Engineer: The target is the pentacotripeptide-repeat region of a PRORP domain-containing protein from Lactuca.

Target sequence: MNSTGRMLPQIQHTNKTTYTYNTMIKTHLSNSNTNPQMALELYVKMKRNGINCDNYTYPFVLKACKMICGLWEGRQVHGEVMKAGFFDSDVFVRNGLIGMYFKCQQMSCSRILFDGFHGKDLVSWNLMLGGYAECRNMVEAQKLFDEMPERDVVSWSIMIDGN

Starting nanobody, numbered sequentially along the chain: QVQLVESGGGLVQAGGSLRLSCAASGFTFSIRAMGWYRQAPGKEREFVAAISASSGNTYYADSVKGRFTISRDNAKNTVYLQMNSLKPEDTAVYYCAVVIRDYSSGGDYHIYWGQGTQVTVSS

Modelled complex:
């Protein structure tokens, strides 16, 4: 897991330039005057310039896709993380994809992704709970809530507000 | 902006009662579920009770059912926890909480906590 520098098979391509782009992308998503379109433009520049993306890049890019409801952009990121192996190796990348798809009204895609991996964390479960609640599918939300191994304040709040 | 201020904690003998209050501001209280949580020394924060915004539905941890009652007063923006038949195991810092969804950040959930109020139950 990734405390400050998890080693991946492709990590030798991660450098100060990748770190700099990741920081710029994060900055455009982390203040009260966010600019998700600029974050996506920076991602495109990374790709165009041959700068390797890593497991810190994709969650921020997926957040930008989510903020603009950019399904096309999100699907391109999805293909990349699958090819590069980050879906299997990083829970933050998986959660980013799940959240992006449900915000783009692709709940079935979110469910397929959620069902297809091990090592779900509370964020994974709460994303799915929130997705079902937002779609007013409280039957499925309740089934998922009953299956959760742990519940936190977010889990409880989603179910209580949804009813 | 969002503020939750708990009060009413203190030292009480086993079998006694306390009433906690949580004054809320900075959000539309009447449309939000409210919850109480507690944290004993060296333990994780745990769910105690919650009350829905549409007011009537209450939820309790098994360890407090029948002894604790959550209620709310929307005119005063205040949620309450009546704690009866207190046991030494109820000793903890008690926190009020609300979860608010921030649509400007892509719909992320934000958890807001009060500062907590100490409840100590002596045997």
């Amino acid at each position: 897991m990734n405390s400050t520098g998890r080693m991946l098979p492709q990590i030798q391509h991660t450098n100060k330039t990748t770190y700099t782009y990741n920081t710029m992308i994060k900055t455009h998503l982390s203040n009260s005057n966010t600019n998700p379109q600029m974050a996506l433009e920076l991602y495109v520049k990374m790709k165009r310039n041959g700068i390797n993306c890593d497991n810190y890049t994709y969650p921020f890019v997926l957040k930008a896709c989510k903020m603009i409801c950019g399904l096309w952009e999100g699907r391109q990121v999805h293909g990349e993380v699958m090819k590069a192996g980050f879906f299997d190796s990083d829970v933050f990348v998986r959660n980013g994809l799940i959240g992006m798809y449900f915000k783009c009204q692709q709940m079935s895609c979110s469910r397929i992704l959620f069902d297809g991996f091990h090592g779900k964390d509370l964020v994974s479960w709460n994303l799915m709970l929130g997705g079902y609640a937002e779609c007013r599918n409280m039957v499925e939300a309740q089934k998922l809530f009953d299956e959760m191994p742990e519940r936190d304040v977010v889990s409880w709040s989603i179910m209580i507000d949804g009813n | 902006q969002v503020q939750l201020v708990e009060s009413g904690g203190g030292l009480v003998q086993a079998g006694g009662s306390l009433r906690l209050s949580c004054a809320a501001s900075g959000f539309t209280f009447s449309i939000r579920a409210m919850g109480w949580y507690r944290q004993a020394p060296g333990k994780e924060r745990e769910f105690v009770a919650a009350i829905s915004a549409s007011s009537g539905n209450t939820y309790y941890a098994d360890s407090v059912k029948g002894r604790f009652t959550i209620s709310r007063d929307n005119a005063k923006n205040t949620v309450y926890l009546q704690m009866n038949s207190l046991k030494p195991e109820d000793t903890a810092v008690y926190y009020c909480a609300v979860v608010i969804r921030d649509y400007s950040s892509g719909g992320d959930y934000h958890i807001y906590w009060g500062q907590g109020t100490q409840v100590t139950v002596s045997s």

Analyst: The structures here are computed rather than measured, so every effect on binding drawn from them is a prediction.

Engineer: The first candidate combines Y59T in the binder's CDR2 with H110Y in CDR3. What happens?

Analyst: The starting design has no reliable placement on the target, so neither old residue has contacts to describe. With both mutations, the modelled interface improves, and they are carried forward. Thr59 rests against the target's Trp156 and Ile160, while Tyr110 only grazes target Ser3. A compact threonine may suit that hydrophobic surface better than tyrosine, but neither mutation can be credited alone.

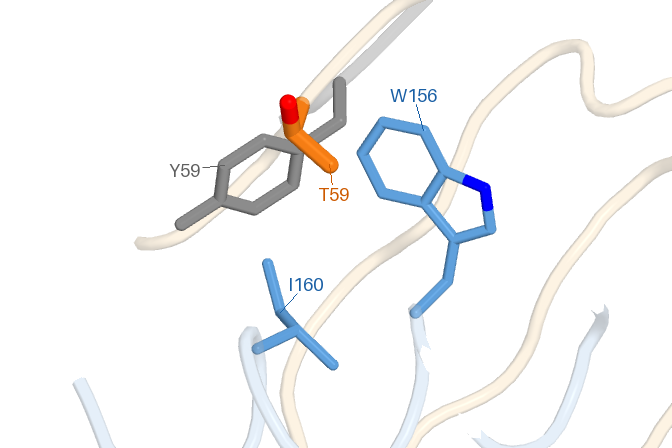
Y59T is shown beside Trp156 and Ile160, with the old side chain gray, the new one orange and the target's residues blue. These views use one predicted model apiece and draw its polar contacts as dashes; the description keeps to bonds found in a majority of the models.

Engineer: What about A33G, in CDR1?

Analyst: Ala33 makes marginal contact with the target's Ser157, Ile160 and Asp161. Removing its methyl group is predicted to be helpful, and the mutation is kept. The backbone of Gly33 now hydrogen bonds to Asp161, probably because it can approach more closely. The binder's Arg101 also stops sitting close to target Lys103, which may relieve repulsion between the two positive charges.

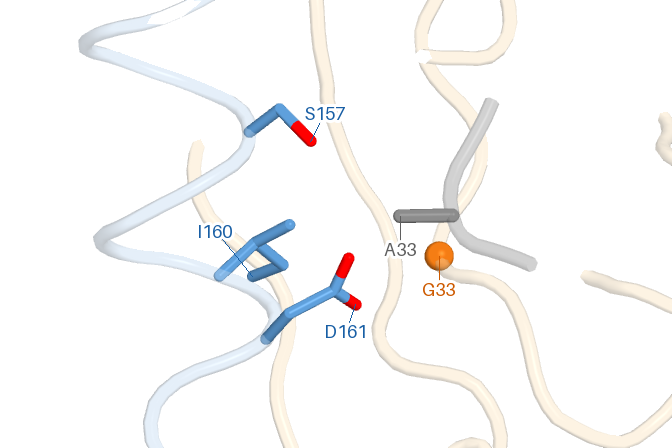
A33G is shown with target Ser157, Ile160 and Asp161.

Engineer: How does Y110P fare in CDR3?

Analyst: In the best design so far, Tyr110 has no consistent contact with the target. Even so, the modelled interface deteriorates sharply, leaving no dependable binding pose. Proline restricts the backbone and removes an amide hydrogen, so it may distort the loop. Tyr110 stays.

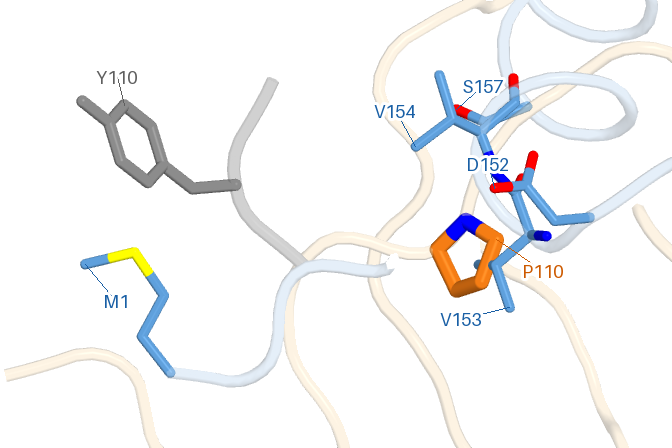
Y110P is overlaid on the earlier pose, near target Met1, Val153 and Val154.

Engineer: And Y110W, at the same position?

Analyst: This replaces the same tyrosine, with no steady target partner, by a larger aromatic residue. It is predicted to be very harmful and is dropped. The binder can no longer be placed reliably, so an aromatic ring alone seems insufficient. The contacts do not explain the preference for tyrosine.

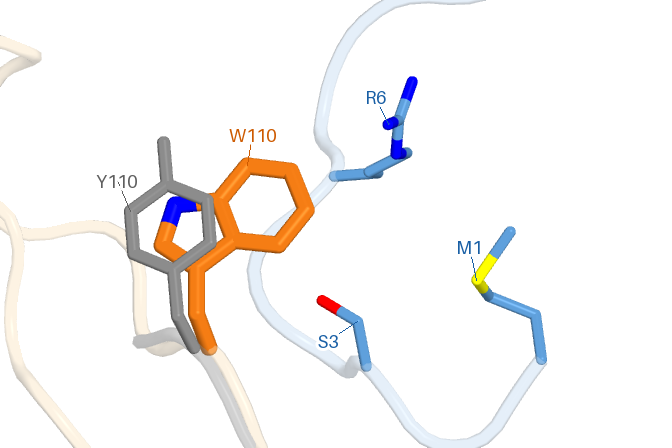
Y110W appears with target Met1, Ser3 and Arg6.

Engineer: What does S52L do in CDR2?

Analyst: Ser52 just brushes the target's Ile160. With leucine, the modelled interface deteriorates badly, so serine is retained. No credible pose emerges. Although leucine is a reasonable chemical partner for isoleucine, there may be too little room for it here.

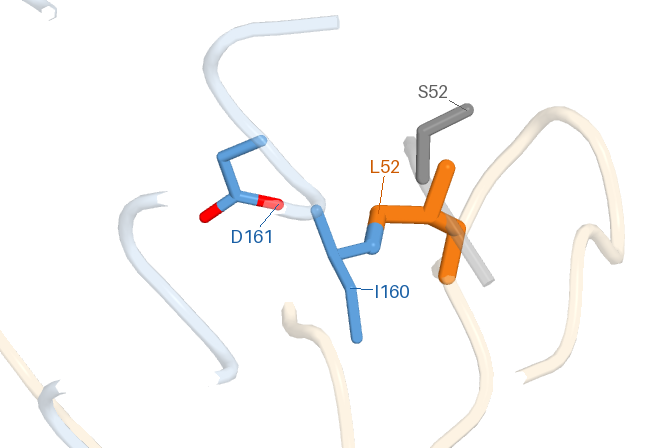
S52L is shown beside target Ile160 and Asp161.

Engineer: Next is R32Y, in CDR1. How does it compare?

Analyst: Arg32 has only a glancing contact with target Asp161. The mutation is predicted to be strongly harmful and is not kept. Tyr32 still grazes Asp161, but the binder shifts. Its Gly106 loses a backbone hydrogen bond to target Lys66, and its Ile111 loses both a backbone hydrogen bond with target Asn2 and packing against Thr4. A flexible, positive side chain near Asp161 may help orient the whole binder.

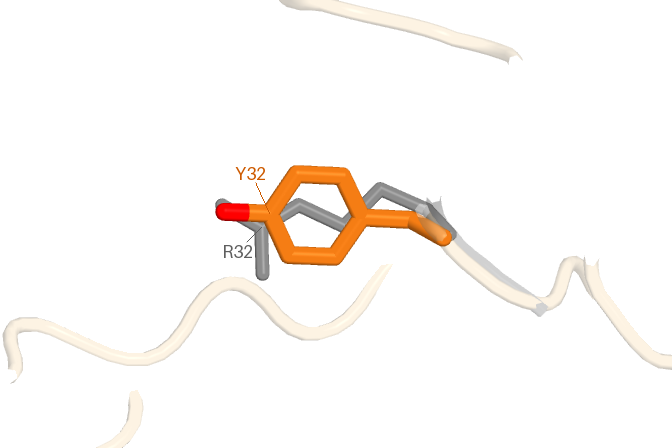
R32Y is shown with no target residue close enough to be drawn.

Engineer: What if R32K is paired with Y109R in CDR3?

Analyst: Arg32 again starts at the edge of target Asp161, and Tyr109 lies against the target's Val154 and Ile158. The modelled interface improves, making this the best design so far. Lys32 still only skims Asp161, while Arg109 packs against Ile158 and hydrogen bonds to the backbone of target Asn163.

Elsewhere in the binder, Ser52 settles against target Ile160 and Ala53 gains a backbone hydrogen bond to Asp161. Binder Asp108 forms a salt bridge with target Lys66, which loses its hydrogen bond to binder Gly106. The gain may come from this broader rearrangement, and the pair does not reveal either mutation's share.

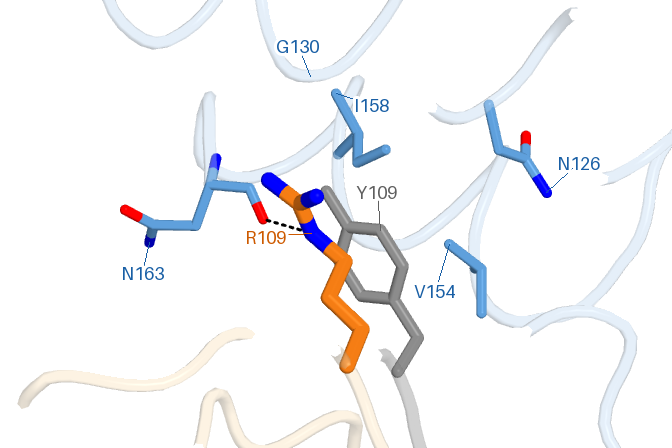
Y109R is shown with target residues including Val154, Ile158 and Asn163.

Engineer: How do S104A and G106R do together in CDR3?

Analyst: Ser104 lightly contacts target Met67, and Gly106 skirts the target's Lys66, Met67 and Lys103. The pair is predicted to be very harmful, and both are discarded. There is no trustworthy pose to inspect. Arginine near two lysines could be repelled, or the loop may need glycine's flexibility, but losing the serine could also matter.

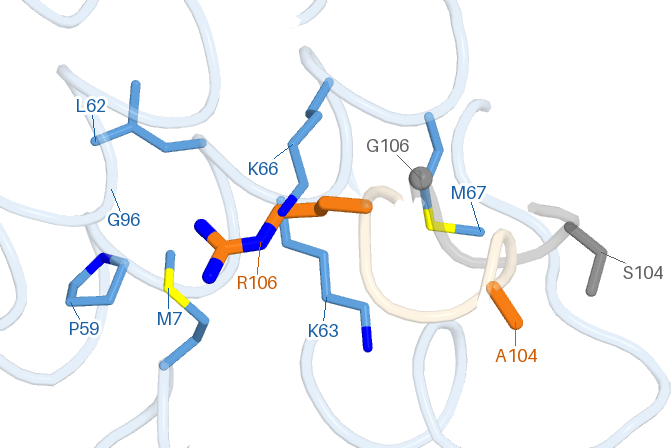
G106R and S104A are overlaid on the earlier pose, near target Lys63, Lys66 and Met67.

Engineer: What happens when R109Y restores the original tyrosine?

Analyst: Arg109 contacts the target's Ile158 and the backbone of Asn163. The reversal is predicted to be harmless, with no clear gain, so arginine stays. Tyr109 packs against target Val154 and Ile158. Binder Lys32 gains a salt bridge to target Asp161 and binder Arg101 meets target Phe102, while binder Ala53 loses its hydrogen bond. Since this candidate keeps Lys32 and does about as well, R32K probably accounts for the earlier pair's benefit.

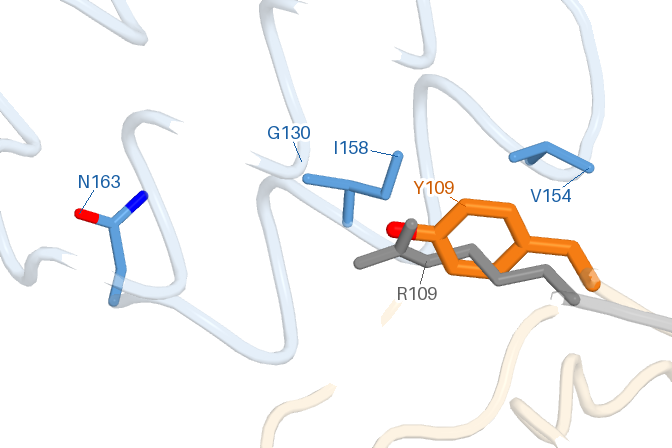
R109Y appears with target Gly130, Val154, Ile158 and Asn163.

Engineer: And valine there, with R109V?

Analyst: The starting point is again Arg109, reaching target Ile158 and Asn163. This time the modelled interface deteriorates severely, and the mutation is rejected. The binder has no convincing placement. Arginine and tyrosine both extend far from the backbone and end in flat groups, so short, branched valine may lack the necessary reach.

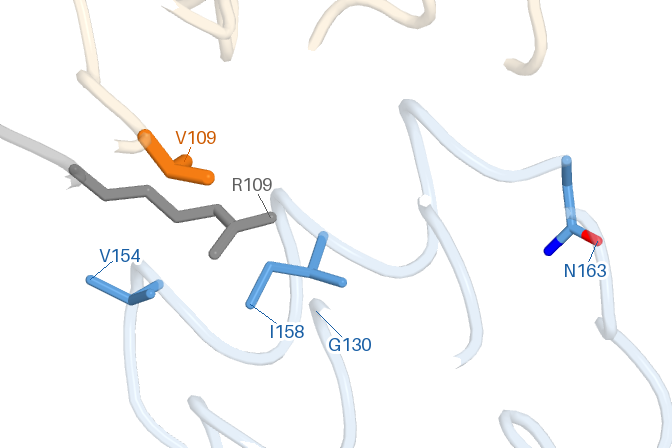
R109V is shown among target Gly130, Val154, Ile158 and Asn163.

Engineer: The next candidate has G33P and G106F. What is predicted?

Analyst: Gly33 hydrogen bonds through its backbone to target Asp161, and Gly106 lightly touches the target's Lys66, Met67 and Lys103. Replacing both is predicted to be highly harmful, so the glycines remain. No reliable pose survives. Proline cannot donate a backbone hydrogen bond, and phenylalanine may crowd CDR3; either could be responsible.

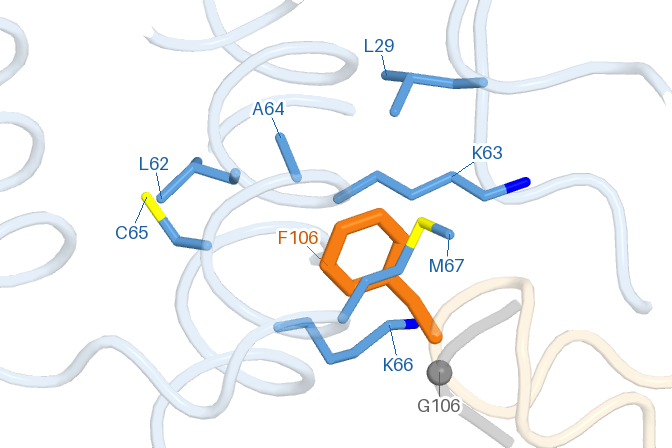
G106F is overlaid on the earlier pose, near target Lys63, Lys66 and Met67.

Engineer: What about G33L alone?

Analyst: It replaces the same glycine, whose backbone bonds to target Asp161. The modelled interface deteriorates greatly, with no settled binding position, and Gly33 is kept. Since glycine also outperforms alanine, the likely explanation is that a side chain here obstructs the backbone's approach.

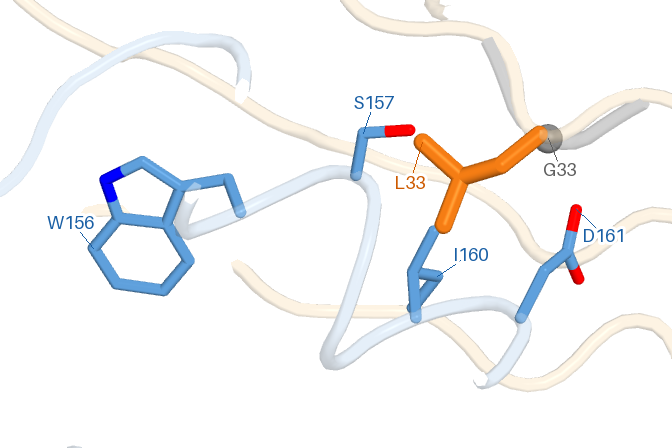
G33L is overlaid on the earlier pose, beside target Trp156, Ser157, Ile160 and Asp161.

Engineer: How does R101N turn out in CDR3?

Analyst: Arg101 forms a salt bridge with the target's Glu134. Asparagine is predicted to be very harmful and is not adopted. The binder's placement becomes uncertain. A shorter, neutral side chain cannot make that salt bridge, which suggests that charge, reach or both matter here.

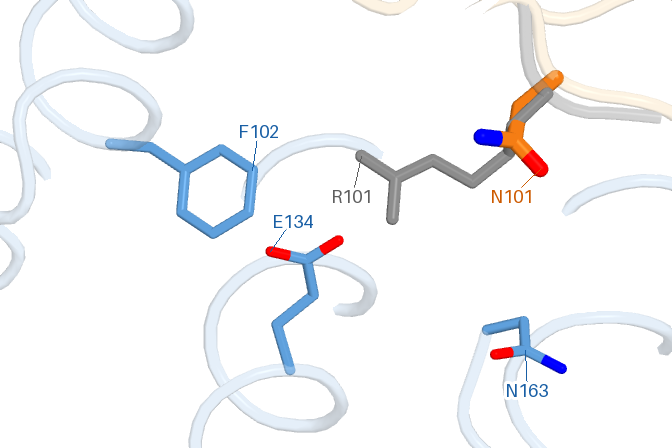
R101N is overlaid on the earlier pose, with target Phe102, Glu134 and Asn163.

Engineer: What comes of combining A50K in CDR2 with Y110R?

Analyst: Ala50 sits against target Ile160, while Tyr110 has no persistent partner. The modelled interface deteriorates markedly, and neither mutation is carried forward. No dependable pose is found. Lysine may force a long, charged group into a tight hydrophobic contact, but the other replacements of Tyr110 fare badly on their own, so the blame cannot be assigned.

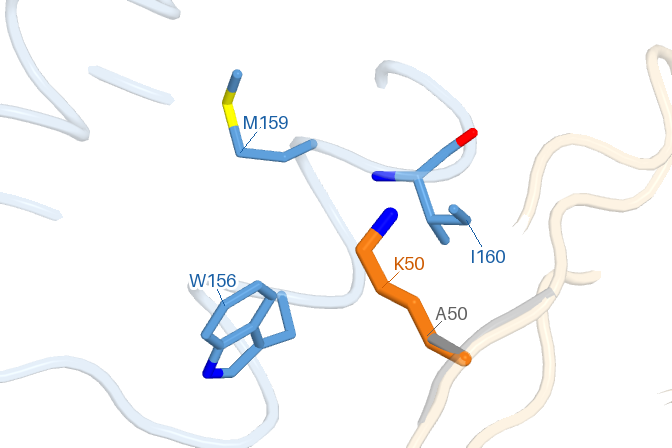
A50K is overlaid on the earlier pose, near target Trp156, Met159 and Ile160.

Engineer: And V99L with D108G, both in CDR3?

Analyst: Val99 nestles against the target's Val153, Val154 and Ser157, and Asp108 pairs with target Lys66. Together the mutations are predicted to be severely harmful, so both are dropped. The complex has no well-defined arrangement. Leucine might overfill the valine's space, while glycine removes a salt bridge and may loosen the loop. Their effects cannot be separated.

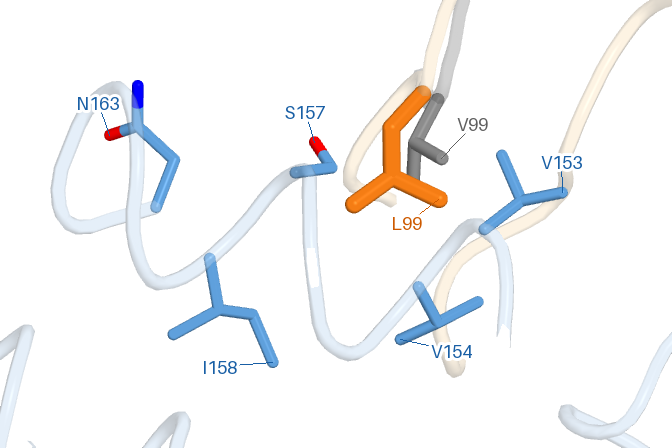
V99L is overlaid on the earlier pose, beside target Val153, Val154 and Ser157.

Engineer: Back in CDR2, what does S52G do?

Analyst: Ser52 now packs against target Ile160. With glycine the modelled interface improves, giving a new best design so far. Gly52 only brushes Ile160, and binder Ala53 loses its backbone hydrogen bond to target Asp161, but binder Lys32 gains a salt bridge to that aspartate. Removing the side chain may let the loops settle more favorably, which fits the poor result with leucine.

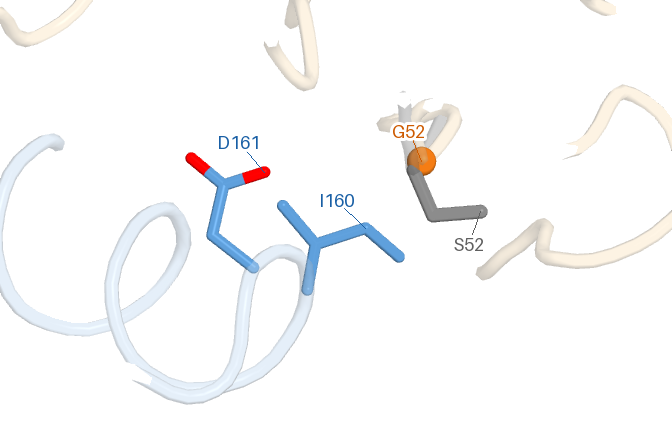
S52G appears with target Ile160 and Asp161.

Engineer: How about N57F in CDR2 with I111L in CDR3?

Analyst: Asn57 lies against target Ile160, and Ile111 against the target's Val153 and Val154. This candidate's modelled interface deteriorates sharply, and it is set aside. It yields no reliable pose. Phenylalanine may be too bulky, or leucine's different branching may spoil the fit against the valines, but neither is tested alone.

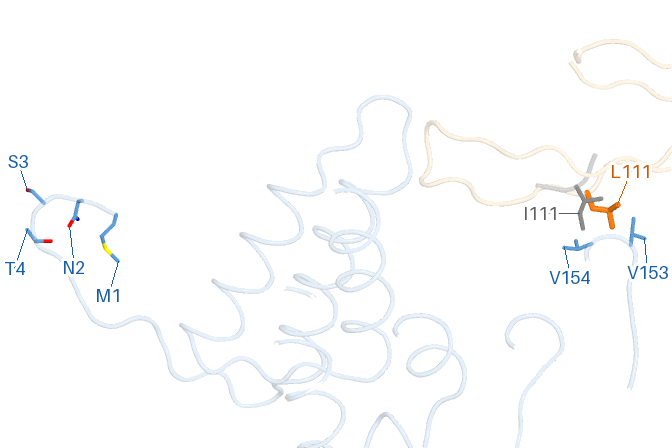
I111L is shown with target residues including Thr4, Val153 and Val154.

Engineer: What is the effect of A97L, at the base of CDR3?

Analyst: Ala97 makes only slight contact with target Val153. Enlarging it is predicted to be very harmful, so alanine stays. The binder cannot be positioned with confidence. Leucine may crowd the residues around Val153 or disturb the nanobody's own packing; so light a contact does not settle which.

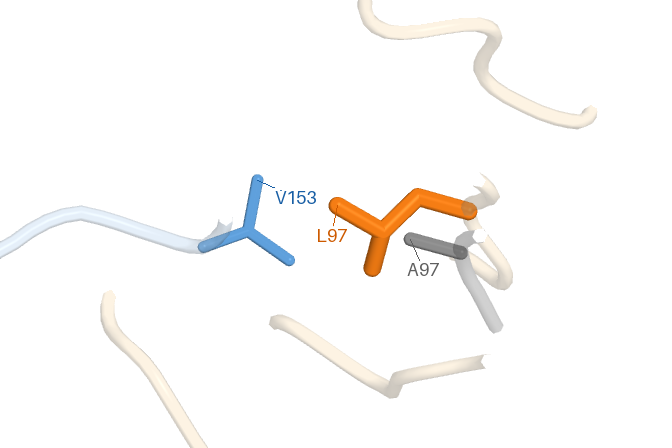
A97L is shown beside target Val153.

Engineer: Which design is best overall?

Analyst: It is the one carrying R32K, A33G, S52G, Y59T, Y109R and H110Y. Its modelled interface improves greatly on the start, though confidence in that interface is only moderate.

Final sequence: QVQLVESGGGLVQAGGSLRLSCAASGFTFSIKGMGWYRQAPGKEREFVAAIGASSGNTTYADSVKGRFTISRDNAKNTVYLQMNSLKPEDTAVYYCAVVIRDYSSGGDRYIYWGQGTQVTVSS

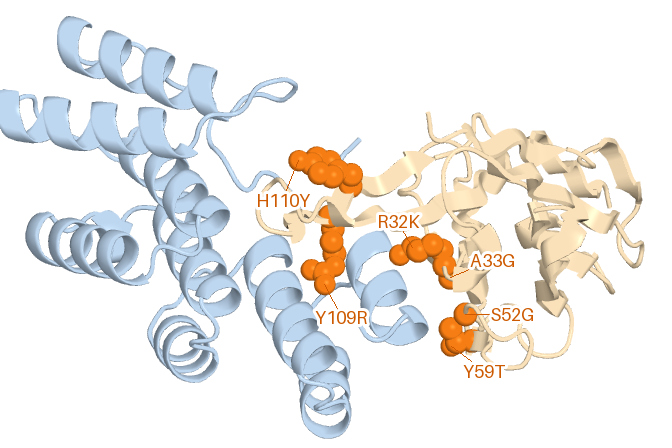
The final complex is shown with the target pale blue, the binder pale orange and the side chains that differ from the start as orange spheres.

Engineer: So what does this target want from a binder?

Analyst: The predictions favor closely fitted packing over two neighboring hydrophobic patches. At the target's Val153 and Val154, the binder supplies branched, nonpolar Val99 and Ile111, with framework aromatics Tyr37 and Trp113 also meeting Val153. At the other patch, binder Phe47 and Thr59 cover target Trp156, while compact Ala50 and Asn57 meet target Ile160.

Around that core, they favor complementary charges: binder Lys32 with target Asp161, binder Arg101 with target Glu134, and binder Asp108 with target Lys66. Glycine does best at binder positions 33 and 52, apparently by allowing a close approach. Position 109 seems to need a long side chain, with arginine and tyrosine about equal, and position 110 prefers tyrosine for reasons the contacts leave open.

The predictions argue against bulk at binder positions 33, 52 and 97, tyrosine at 32, valine at 109, and trading Arg101 for a short, neutral residue. The warnings at 50, 57, 99, 104, 106, 108 and 111 are less specific, because those mutations appear only in pairs. Even beside a hydrophobic target residue, a larger hydrophobic side chain is often predicted to fit worse than a small one.